# Nanobody substitutions against a B30.2/SPRY domain

The target is a B30.2/SPRY domain-containing protein from Percomorphaceae.

Target sequence: MKLLSPGLESLHCKLEGLSLSGCLITEEGCTSLASALSSNPSHLRVLDLSFNHPGDSGMTLLSAGLKDPRWRLDTLRVEPAGVRWLRPGLRKYSCQLTIDANTVNTKLQLSDNNRKVTHVEEVQSYPDHPDRFDYWNQLLCRNGLTGRCYWEVEWRGNVIISMSYGRIGRKGGSNNCLFGGNDQSWRLSCSDHGPLYILHNNRYTSISSSSSSSVSNRAAVYVDCPAGTLSFYRVSSDTLIHLHTFNTTFTEPLYPGFRVDFGSSVFLC

Starting nanobody, numbered sequentially like the target: QVQLVESGGGLVQAGGSLRLSCAASGFTLDIYVTYWYRQAPGKEREWVAAIFGGNGQTEYADSVKGRFTISRDNAKNTVYLQMNSLKPEDTAVYYCYVDDSESYWGQGTQVTVSA

Modelled complex:
Amino acid sequence: MKLLSPGLESLHCKLEGLSLSGCLITEEGCTSLASALSSNPSHLRVLDLSFNHPGDSGMTLLSAGLKDPRWRLDTLRVEPAGVRWLRPGLRKYSCQLTIDANTVNTKLQLSDNNRKVTHVEEVQSYPDHPDRFDYWNQLLCRNGLTGRCYWEVEWRGNVIISMSYGRIGRKGGSNNCLFGGNDQSWRLSCSDHGPLYILHNNRYTSISSSSSSSVSNRAAVYVDCPAGTLSFYRVSSDTLIHLHTFNTTFTEPLYPGFRVDFGSSVFLC
Amino acid sequence: QVQLVESGGGLVQAGGSLRLSCAASGFTLDIYVTYWYRQAPGKEREWVAAIFGGNGQTEYADSVKGRFTISRDNAKNTVYLQMNSLKPEDTAVYYCYVDDSESYWGQGTQVTVSA
């Protein structure tokens, strides 16, 4: 959505019809699109957003804009819509994560064909490596992402789920090495018994409680590197509860990363 | 050496107040998330409150909202839990926890609320 919005804002845009059916358009995407149309009402007459998840705010903004006489838009299709399409839609961008064993802190044990990470008391016999985190109980995956990628993990205890530039610091206990403690990493902090929260550049954002009774200890992450968006979700039954979306410009490949606290574990799904 | 020391527990009548302290040494609390947890006999440990590093934003479990207040004194490197309008169900051992890679827990302080 963000990559398309500048084109729609152009004074020379002559596009009359646009279909984004089944394209993972979320509440934020609909808000961006509504903003673009409001800023420079285009020649667009038909907009198809069916099989997406526009949310209440997105629907409100688009509906209000349809009544604006400056808009040329005369056909807006949004049905079918709803949260039930979000997870199936994002799963089209599923990618498999591979842990980079050279980055793994020596208190983290890998099991289940390197799909499970557990914090253990016994120091593991890993070779010394310049890329290994030596203070924070963290690791990175090998997957330097530059496109769109969706993945899910399950957690127990207290963990951090992160996307990071590869150049994040590895040695010592400074914030330069901590996921979310610097401008090179974006994190979701997860707990079995406490709040979830977001951290980037050492700035915290608390996450409001969800009302779903089906909320699990399973998180989903979607990144769209060209668009500069990174979204975190919590899985509830077969749907996703949106937690937070970062909007920025990514200038380097992004690597999934995890911190696993004492008595905790993460499983790559 | 990193240490967390809880204090301020005791026996109090229902409706009363207590203030718990969590004093830290070996690191500075203002860059971490500090939690209070509690564990009643025969129950699992449950989260009570959190105070975030940086701006000091706070969060509370629903069972204590409006009655408990978490705060931090950076000069003393200490986090507090002010507990007001105490109820018998608040009886537990209260633990301080800091979100760090080594999972620092204190020894706990007993709070007993009599009917």
């Amino acid at each position: 959505m963000k990559l398309l919005s500048p084109g729609l804002e152009s004074l020379h845009c002559k596009l009359e019809g646009l279909s984004l059916s089944g394209c993972l358009i979320t509440e934020e995407g609909c808000t961006s699109l509504a903003s673009a149309l409001s800023s420079n009402p285009s020649h667009l007459r038909v907009l198809d957003l069916s099989f997406n998840h526009p949310g209440d705010s997105g629907m409100t903004l688009l509906s209000a804009g349809l009544k604006d006489p400056r808009w040329r838009l005369d056909t807006l299709r949004v049905e079918p819509a709803g949260v039930r399409w979000l997870r199936p839609g994002l799963r089209k961008y599923s990618c498999q994560l591979t842990i980079d064993a050279n980055t793994v802190n020596t208190k983290l044990q890998l099991s289940d064909n390197n799909r499970k990470v557990t914090h253990v008391e016994e120091v593991q016999s890993y070779p010394d490596h310049p890329d290994r985190f030596d203070y924070w109980n963290q690791l990175l995956c090998r997957n330097g992402l530059t496109g769109r990628c969706y993945w899910e993990v399950e957690w127990r205890g207290n963990v951090i789920i992160s996307m990071s530039y590869g150049r994040i610091g590895r040695k010592g206990g400074s914030n330069n090495c901590l996921f979310g403690g610097n401008d090179q990493s974006w994190r979701l902090s997860c707990s079995d018994h406490g709040p979830l929260y977001i951290l980037h550049n050492n700035r915290y954002t608390s996450i409001s409680s969800s009302s779903s009774s089906s909320v699990s200890n399973r998180a989903a992450v979607y990144v769209d590197c060209p668009a500069g968006t990174l979204s975190f979700y919590r899985v509830s039954s077969d749907t996703l509860i949106h937690l937070h979306t970062f909007n920025t410009t990514f200038t380097e490949p992004l690597y999934p990363g995890f911190r696993v606290d004492f008595g905790s574990s993460v499983f790559l799904c | 050496q990193v240490q967390l020391v809880e204090s301020g527990g005791g026996l109090v009548q229902a409706g009363g107040s207590l203030r718990l302290s969590c004093a830290a040494s070996g690191f500075t609390l203002d860059i971490y998330v500090t939690y209070w947890y509690r564990q009643a006999p025969g129950k699992e440990r449950e989260w009570v409150a959190a105070i975030f590093g940086g701006n000091g934003q706070t969060e509370y479990a629903d069972s204590v909202k409006g009655r408990f207040t978490i705060s931090r004194d950076n000069a003393k490197n200490t986090v507090y839990l002010q507990m007001n309008s105490l109820k018998p169900e608040d009886t537990a051992v209260y633990y301080c926890y800091v979100d760090d890679s080594e999972s620092y827990w204190g020894q706990g302080t007993q709070v007993t609320v009599s009917a």

All structures and binding effects here come from computational prediction, not from measurement.

## The CDR2 and CDR3 loops

The first mutant carries p.Gln57Lys in the binder's CDR2, where glutamine hydrogen bonds to target Ser206. Set against the starting template, its predicted affinity comes out behind. The model cannot place this mutant reliably, so I can't say what lysine does here, and the template stands.

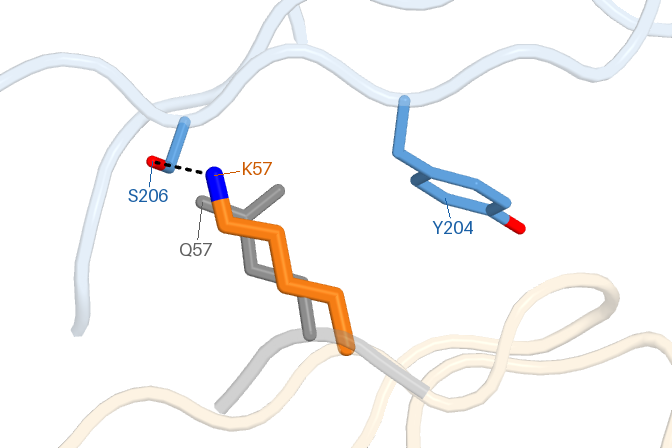
The p.Gln57Lys site near target Tyr204 and Ser206, with the old side chain gray, the new one orange and target residues blue. Only one of the repeated predictions is pictured each time, with dashes for its possible hydrogen bonds; some don't hold up in repeat predictions, and the text doesn't count them.

In CDR3, binder Ser101 rests against target Trp136 and Asn137 and makes a backbone hydrogen bond to the latter. We change it by p.Ser101Val, and what follows in the prediction is enhanced binding. Valine keeps no lasting contact with the target, and binder Tyr97 loses its hydrogen bond to target Asn158. However, binder Asp100 gains salt bridges to target Arg187 and Arg259. I suspect the branched valine favors a loop shape that presents the neighboring carboxylate to those arginines. This mutant becomes the template.

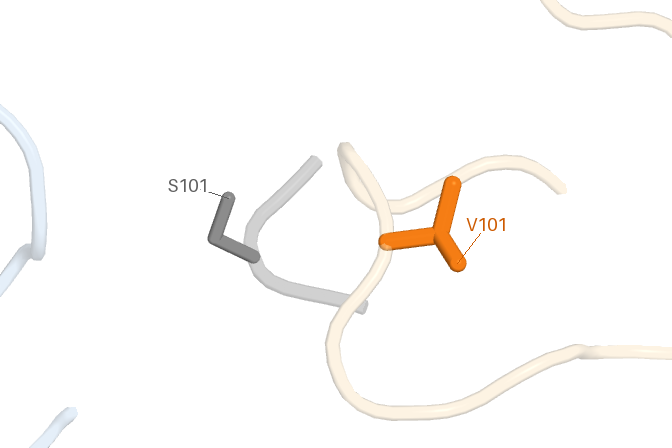
The p.Ser101Val site, with the old binder laid onto the new pose and no target residue near enough to draw.

Next is p.Gly53Pro, at a CDR2 glycine that only grazes target Tyr204. My read of the model is a probable gain in affinity. Proline now lies against the tyrosine, plausibly supplying a compact nonpolar surface while stiffening the loop. Pro53 joins Val101 in the template.

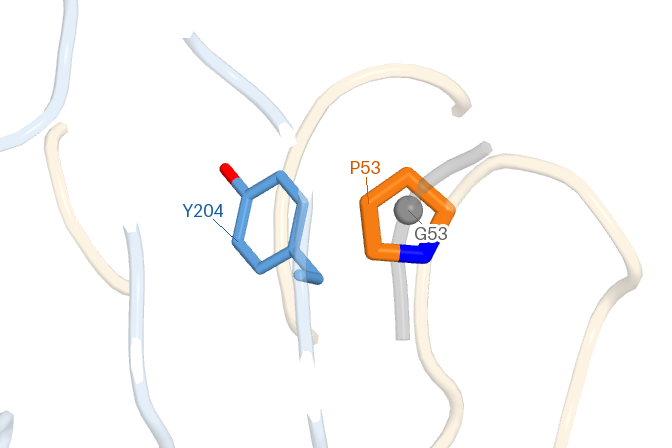
The p.Gly53Pro substitution beside target Tyr204.

## Around target Ser206 and the arginine pair

One mutant combines p.Glu59Met and p.Asp99Leu. In CDR2, Glu59 hydrogen bonds to target Ser206. In CDR3, Asp99 hydrogen bonds to target Tyr197 and pairs with Arg259, though it sits near the like charge of Asp261. For binding, the combination is computed to be unfavorable.

Met59 contacts target Pro195, Tyr197 and Ser206, Leu99 contacts Asp261, and binder Val101 reaches target Tyr135. But the pose shifts: binder Val33 leaves target Tyr197, and binder Phe52 and Gln57 both lose Ser206. The added nonpolar contact apparently cannot replace the polar anchors, though I can't divide the blame between the substitutions. Neither is kept.

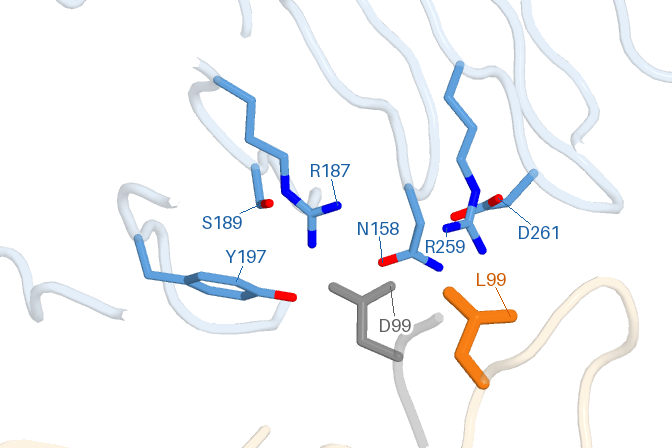
The p.Asp99Leu substitution among target Asn158, Arg187, Ser189, Tyr197, Arg259 and Asp261.

Back at binder Gln57, with its hydrogen bond to target Ser206, we introduce p.Gln57Leu. The nanobody becomes a weaker predicted binder. Leucine only brushes the serine and has no polar group to offer its hydroxyl, which probably costs more than a new salt bridge from binder Asp99 to target Arg187 returns. The template keeps glutamine.

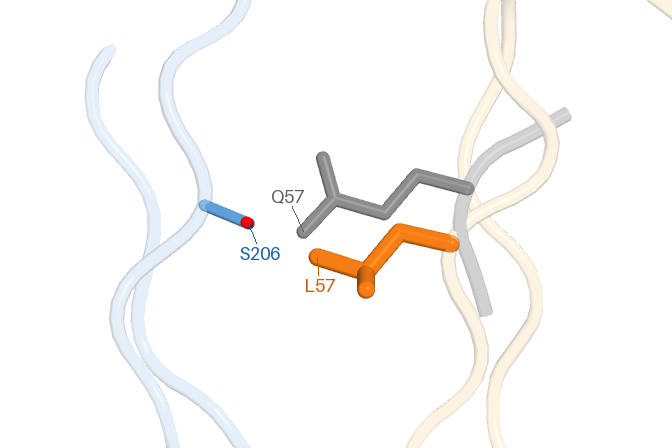
The p.Gln57Leu substitution next to target Ser206.

Now take p.Tyr35Arg with p.Asp100Ser. Binder Tyr35, in CDR1, leans on target Pro195, while Asp100 touches target Leu178 and bridges Arg187 and Arg259. If both substitutions go in, binding is expected to weaken greatly. No dependable pose emerges. Losing an aromatic contact could hurt, as could removing an acid and adding a base near a positive patch, but this mutant cannot separate those effects. We discard it.

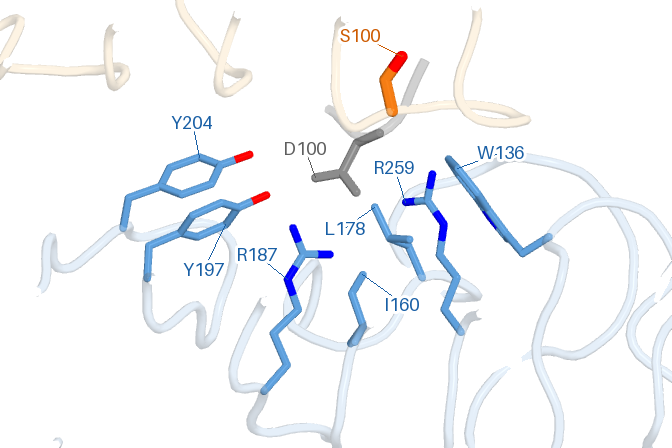
The p.Asp100Ser substitution, with target Leu178, Arg187 and Arg259 among the surrounding residues.

## CDR2 against target Pro195, Tyr197 and Tyr204

With p.Pro53Leu we replace the binder proline that lies against target Tyr204. Predicted affinity comes out far behind the template's. Leucine still meets the tyrosine, and binder Asp99 gains the bridge to target Arg187, so the contacts don't explain the drop. Since proline beats both glycine and leucine, I infer that its backbone restraint or compact shape matters. Proline stays.

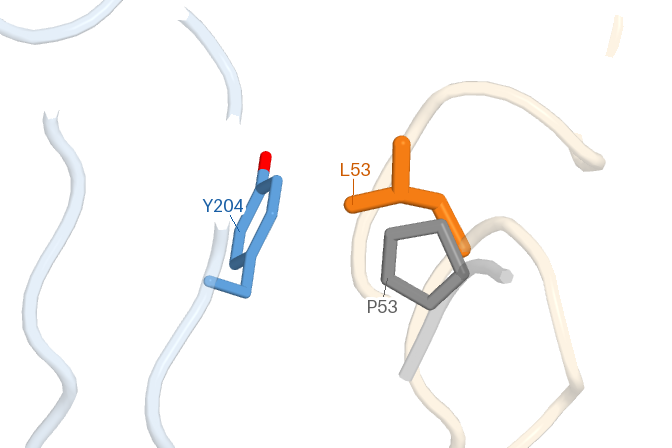
The p.Pro53Leu substitution beside target Tyr204.

Binder Ala50, at the start of CDR2, makes only glancing contact with target Pro195. Changing it by p.Ala50Ser brings a severe impairment in modelled binding. Serine is just as marginal a contact, while binder Asp100 loses its touch on target Leu178. A hydroxyl may be awkward in this nonpolar spot, but the contacts hardly account for so large an effect. Alanine is retained.

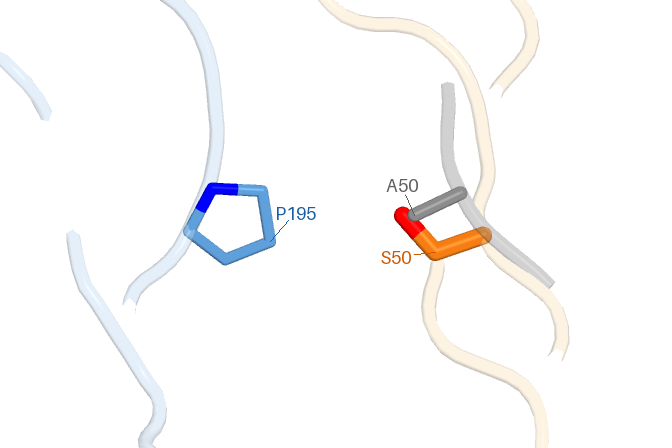
The p.Ala50Ser substitution near target Pro195.

The next mutant pairs p.Phe52Asn with p.Tyr97Phe. Binder Phe52 spans target Tyr197, Tyr204 and Ser206, while Tyr97, in CDR3, touches target Asn158 and hydrogen bonds to Asp261. I read the prediction as a probable large loss of affinity. The complex has no trustworthy pose. A broad aromatic face and a hydrogen-bonding hydroxyl vanish together, so either could be responsible, and the template is unchanged.

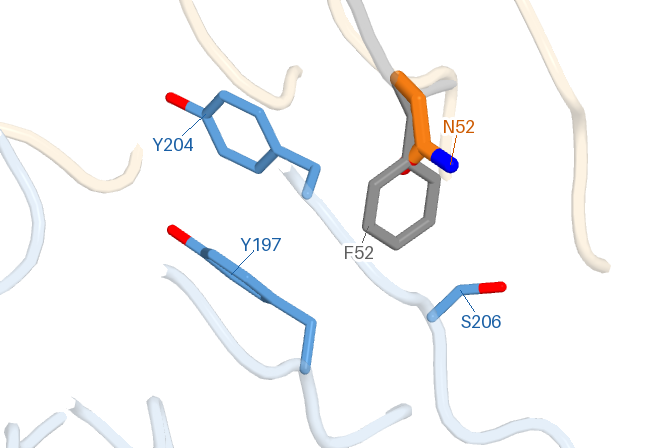
The p.Phe52Asn mutant laid onto the earlier design's pose, beside target Tyr197, Tyr204 and Ser206.

On its own, p.Phe52Ile puts a branched aliphatic side chain where the binder's ring covers those same three target residues. The computed effect on binding is strongly unfavorable. Isoleucine reaches only target Tyr197, and although binder Asp99 again picks up target Arg187, that does not compensate. Hydrophobicity alone seems insufficient without the ring's breadth, so we keep phenylalanine.

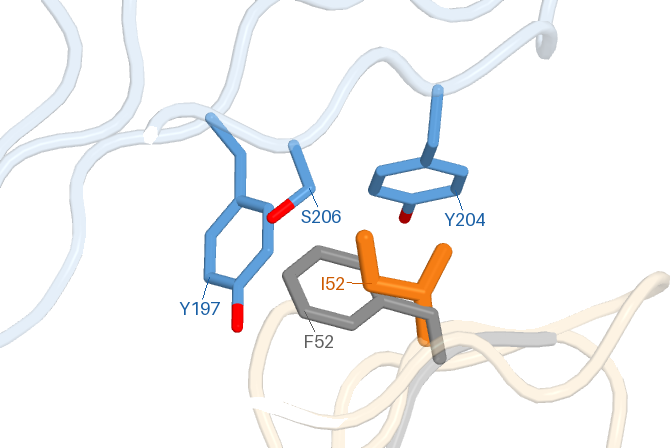
The p.Phe52Ile substitution facing target Tyr197, Tyr204 and Ser206.

Once p.Phe52Thr replaces that ring between the target's tyrosines and Ser206, the nanobody is predicted to be a much weaker binder. The model finds no convincing placement, and the mutant is dropped. Asparagine, isoleucine and threonine are all smaller and nonaromatic, consistent with a site that needs a wide, flat side chain.

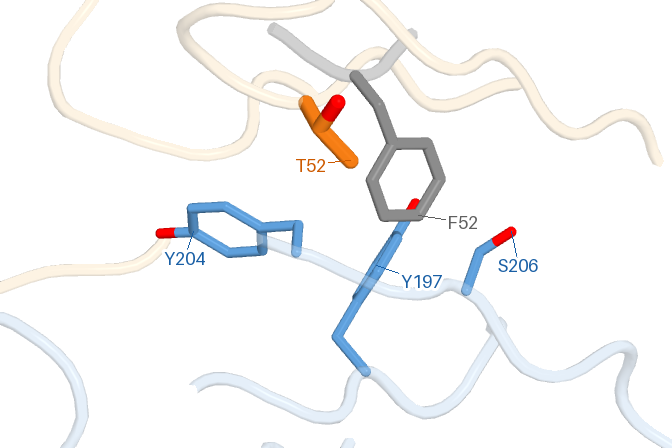
The p.Phe52Thr substitution facing target Tyr197, Tyr204 and Ser206.

## CDR1 and the neighboring loops

Here p.Asp30Ser accompanies p.Gln57Lys. Binder Asp30, in CDR1, has no persistent target contact, and Gln57 still hydrogen bonds to target Ser206. If the two are introduced together, binding is predicted to improve. Ser30 remains clear of the target, while Lys57 keeps the hydrogen bond and also lays its long side chain against Ser206.

It is tempting to credit lysine, but that substitution alone lost ground in the starting design. The difference could come from Ser30, or from the Pro53 and Val101 acquired since. Both substitutions enter the template.

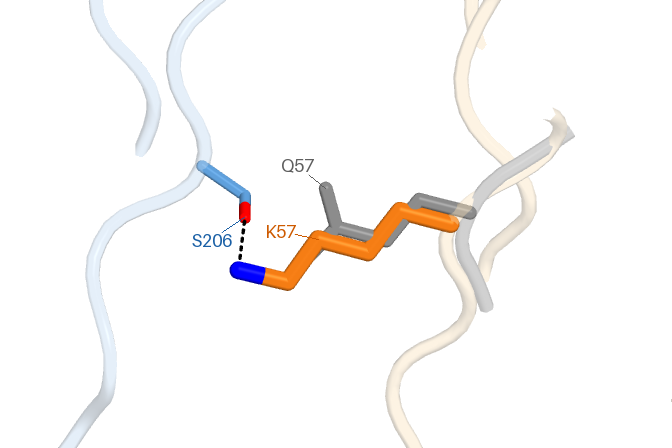
The p.Gln57Lys substitution next to target Ser206.

The substitution p.Val33Ile adds one carbon to a binder CDR1 residue nestled against target Tyr197 and Tyr204. Against the updated template, its predicted affinity comes out behind. Isoleucine contacts both tyrosines, but binder Ile31 loses its backbone hydrogen bond to Tyr204. The extra bulk probably nudges the loop away, and valine stays.

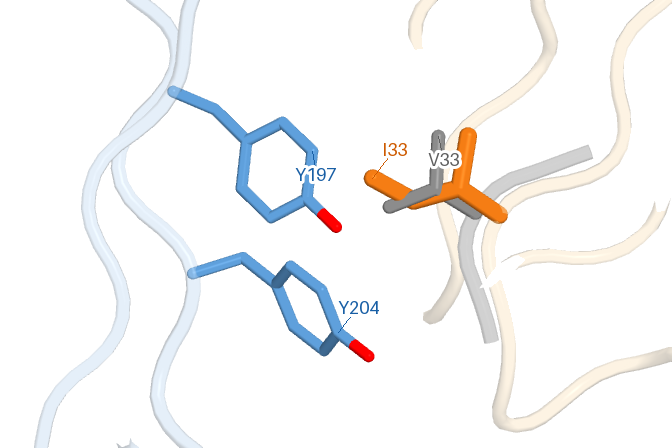
The p.Val33Ile substitution against target Tyr197 and Tyr204.

With p.Asp100Ile we change the binder aspartate that touches target Leu178 and pairs with Arg187 and Arg259. What follows is a major impairment of predicted binding, and no reliable pose. Isoleucine might suit the leucine, but it cannot balance two arginines. Together with the earlier Ser100 double mutant, this suggests that the charge is what counts. Aspartate is kept.

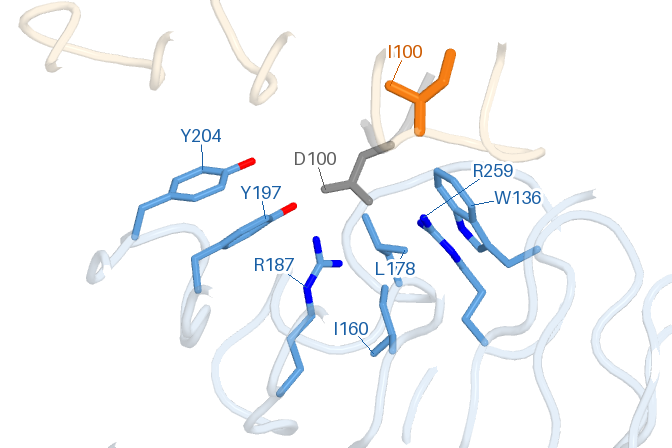
The p.Asp100Ile substitution, with target Leu178, Arg187 and Arg259 among the surrounding residues.

## The assembled interface

The best design carries p.Asp30Ser, p.Gly53Pro, p.Gln57Lys and p.Ser101Val. Its predicted binding is far better than the starting nanobody's, though confidence in the modelled interface is only moderate.

Final sequence: QVQLVESGGGLVQAGGSLRLSCAASGFTLSIYVTYWYRQAPGKEREWVAAIFPGNGKTEYADSVKGRFTISRDNAKNTVYLQMNSLKPEDTAVYYCYVDDVESYWGQGTQVTVSA

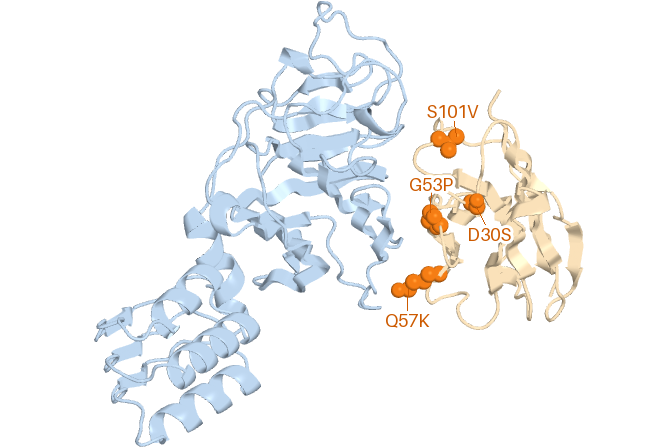
The final complex, with the target pale blue, the binder pale orange and side chains that differ from the start as orange spheres.

The predictions favor a closely fitted nonpolar surface over target Tyr197 and Tyr204: an aromatic ring at binder position 52, proline at 53 and valine at 33, with the Ile31 backbone hydrogen bonding to Tyr204. Alongside it, binder Tyr35 and framework Trp47 cover target Pro195, though neither was tested alone.

They also favor acids facing target Arg187 and Arg259, with the clearest evidence at binder position 100 and less at 99. Valine at 101 seems to help indirectly. Position 57 appears to need a hydrogen-bonding side chain for target Ser206, with lysine favored only in the later background.

The changes to avoid, on these predictions, are removing the acids, shrinking Phe52, enlarging Val33 or Pro53, putting leucine at 57 and adding a hydroxyl at 50.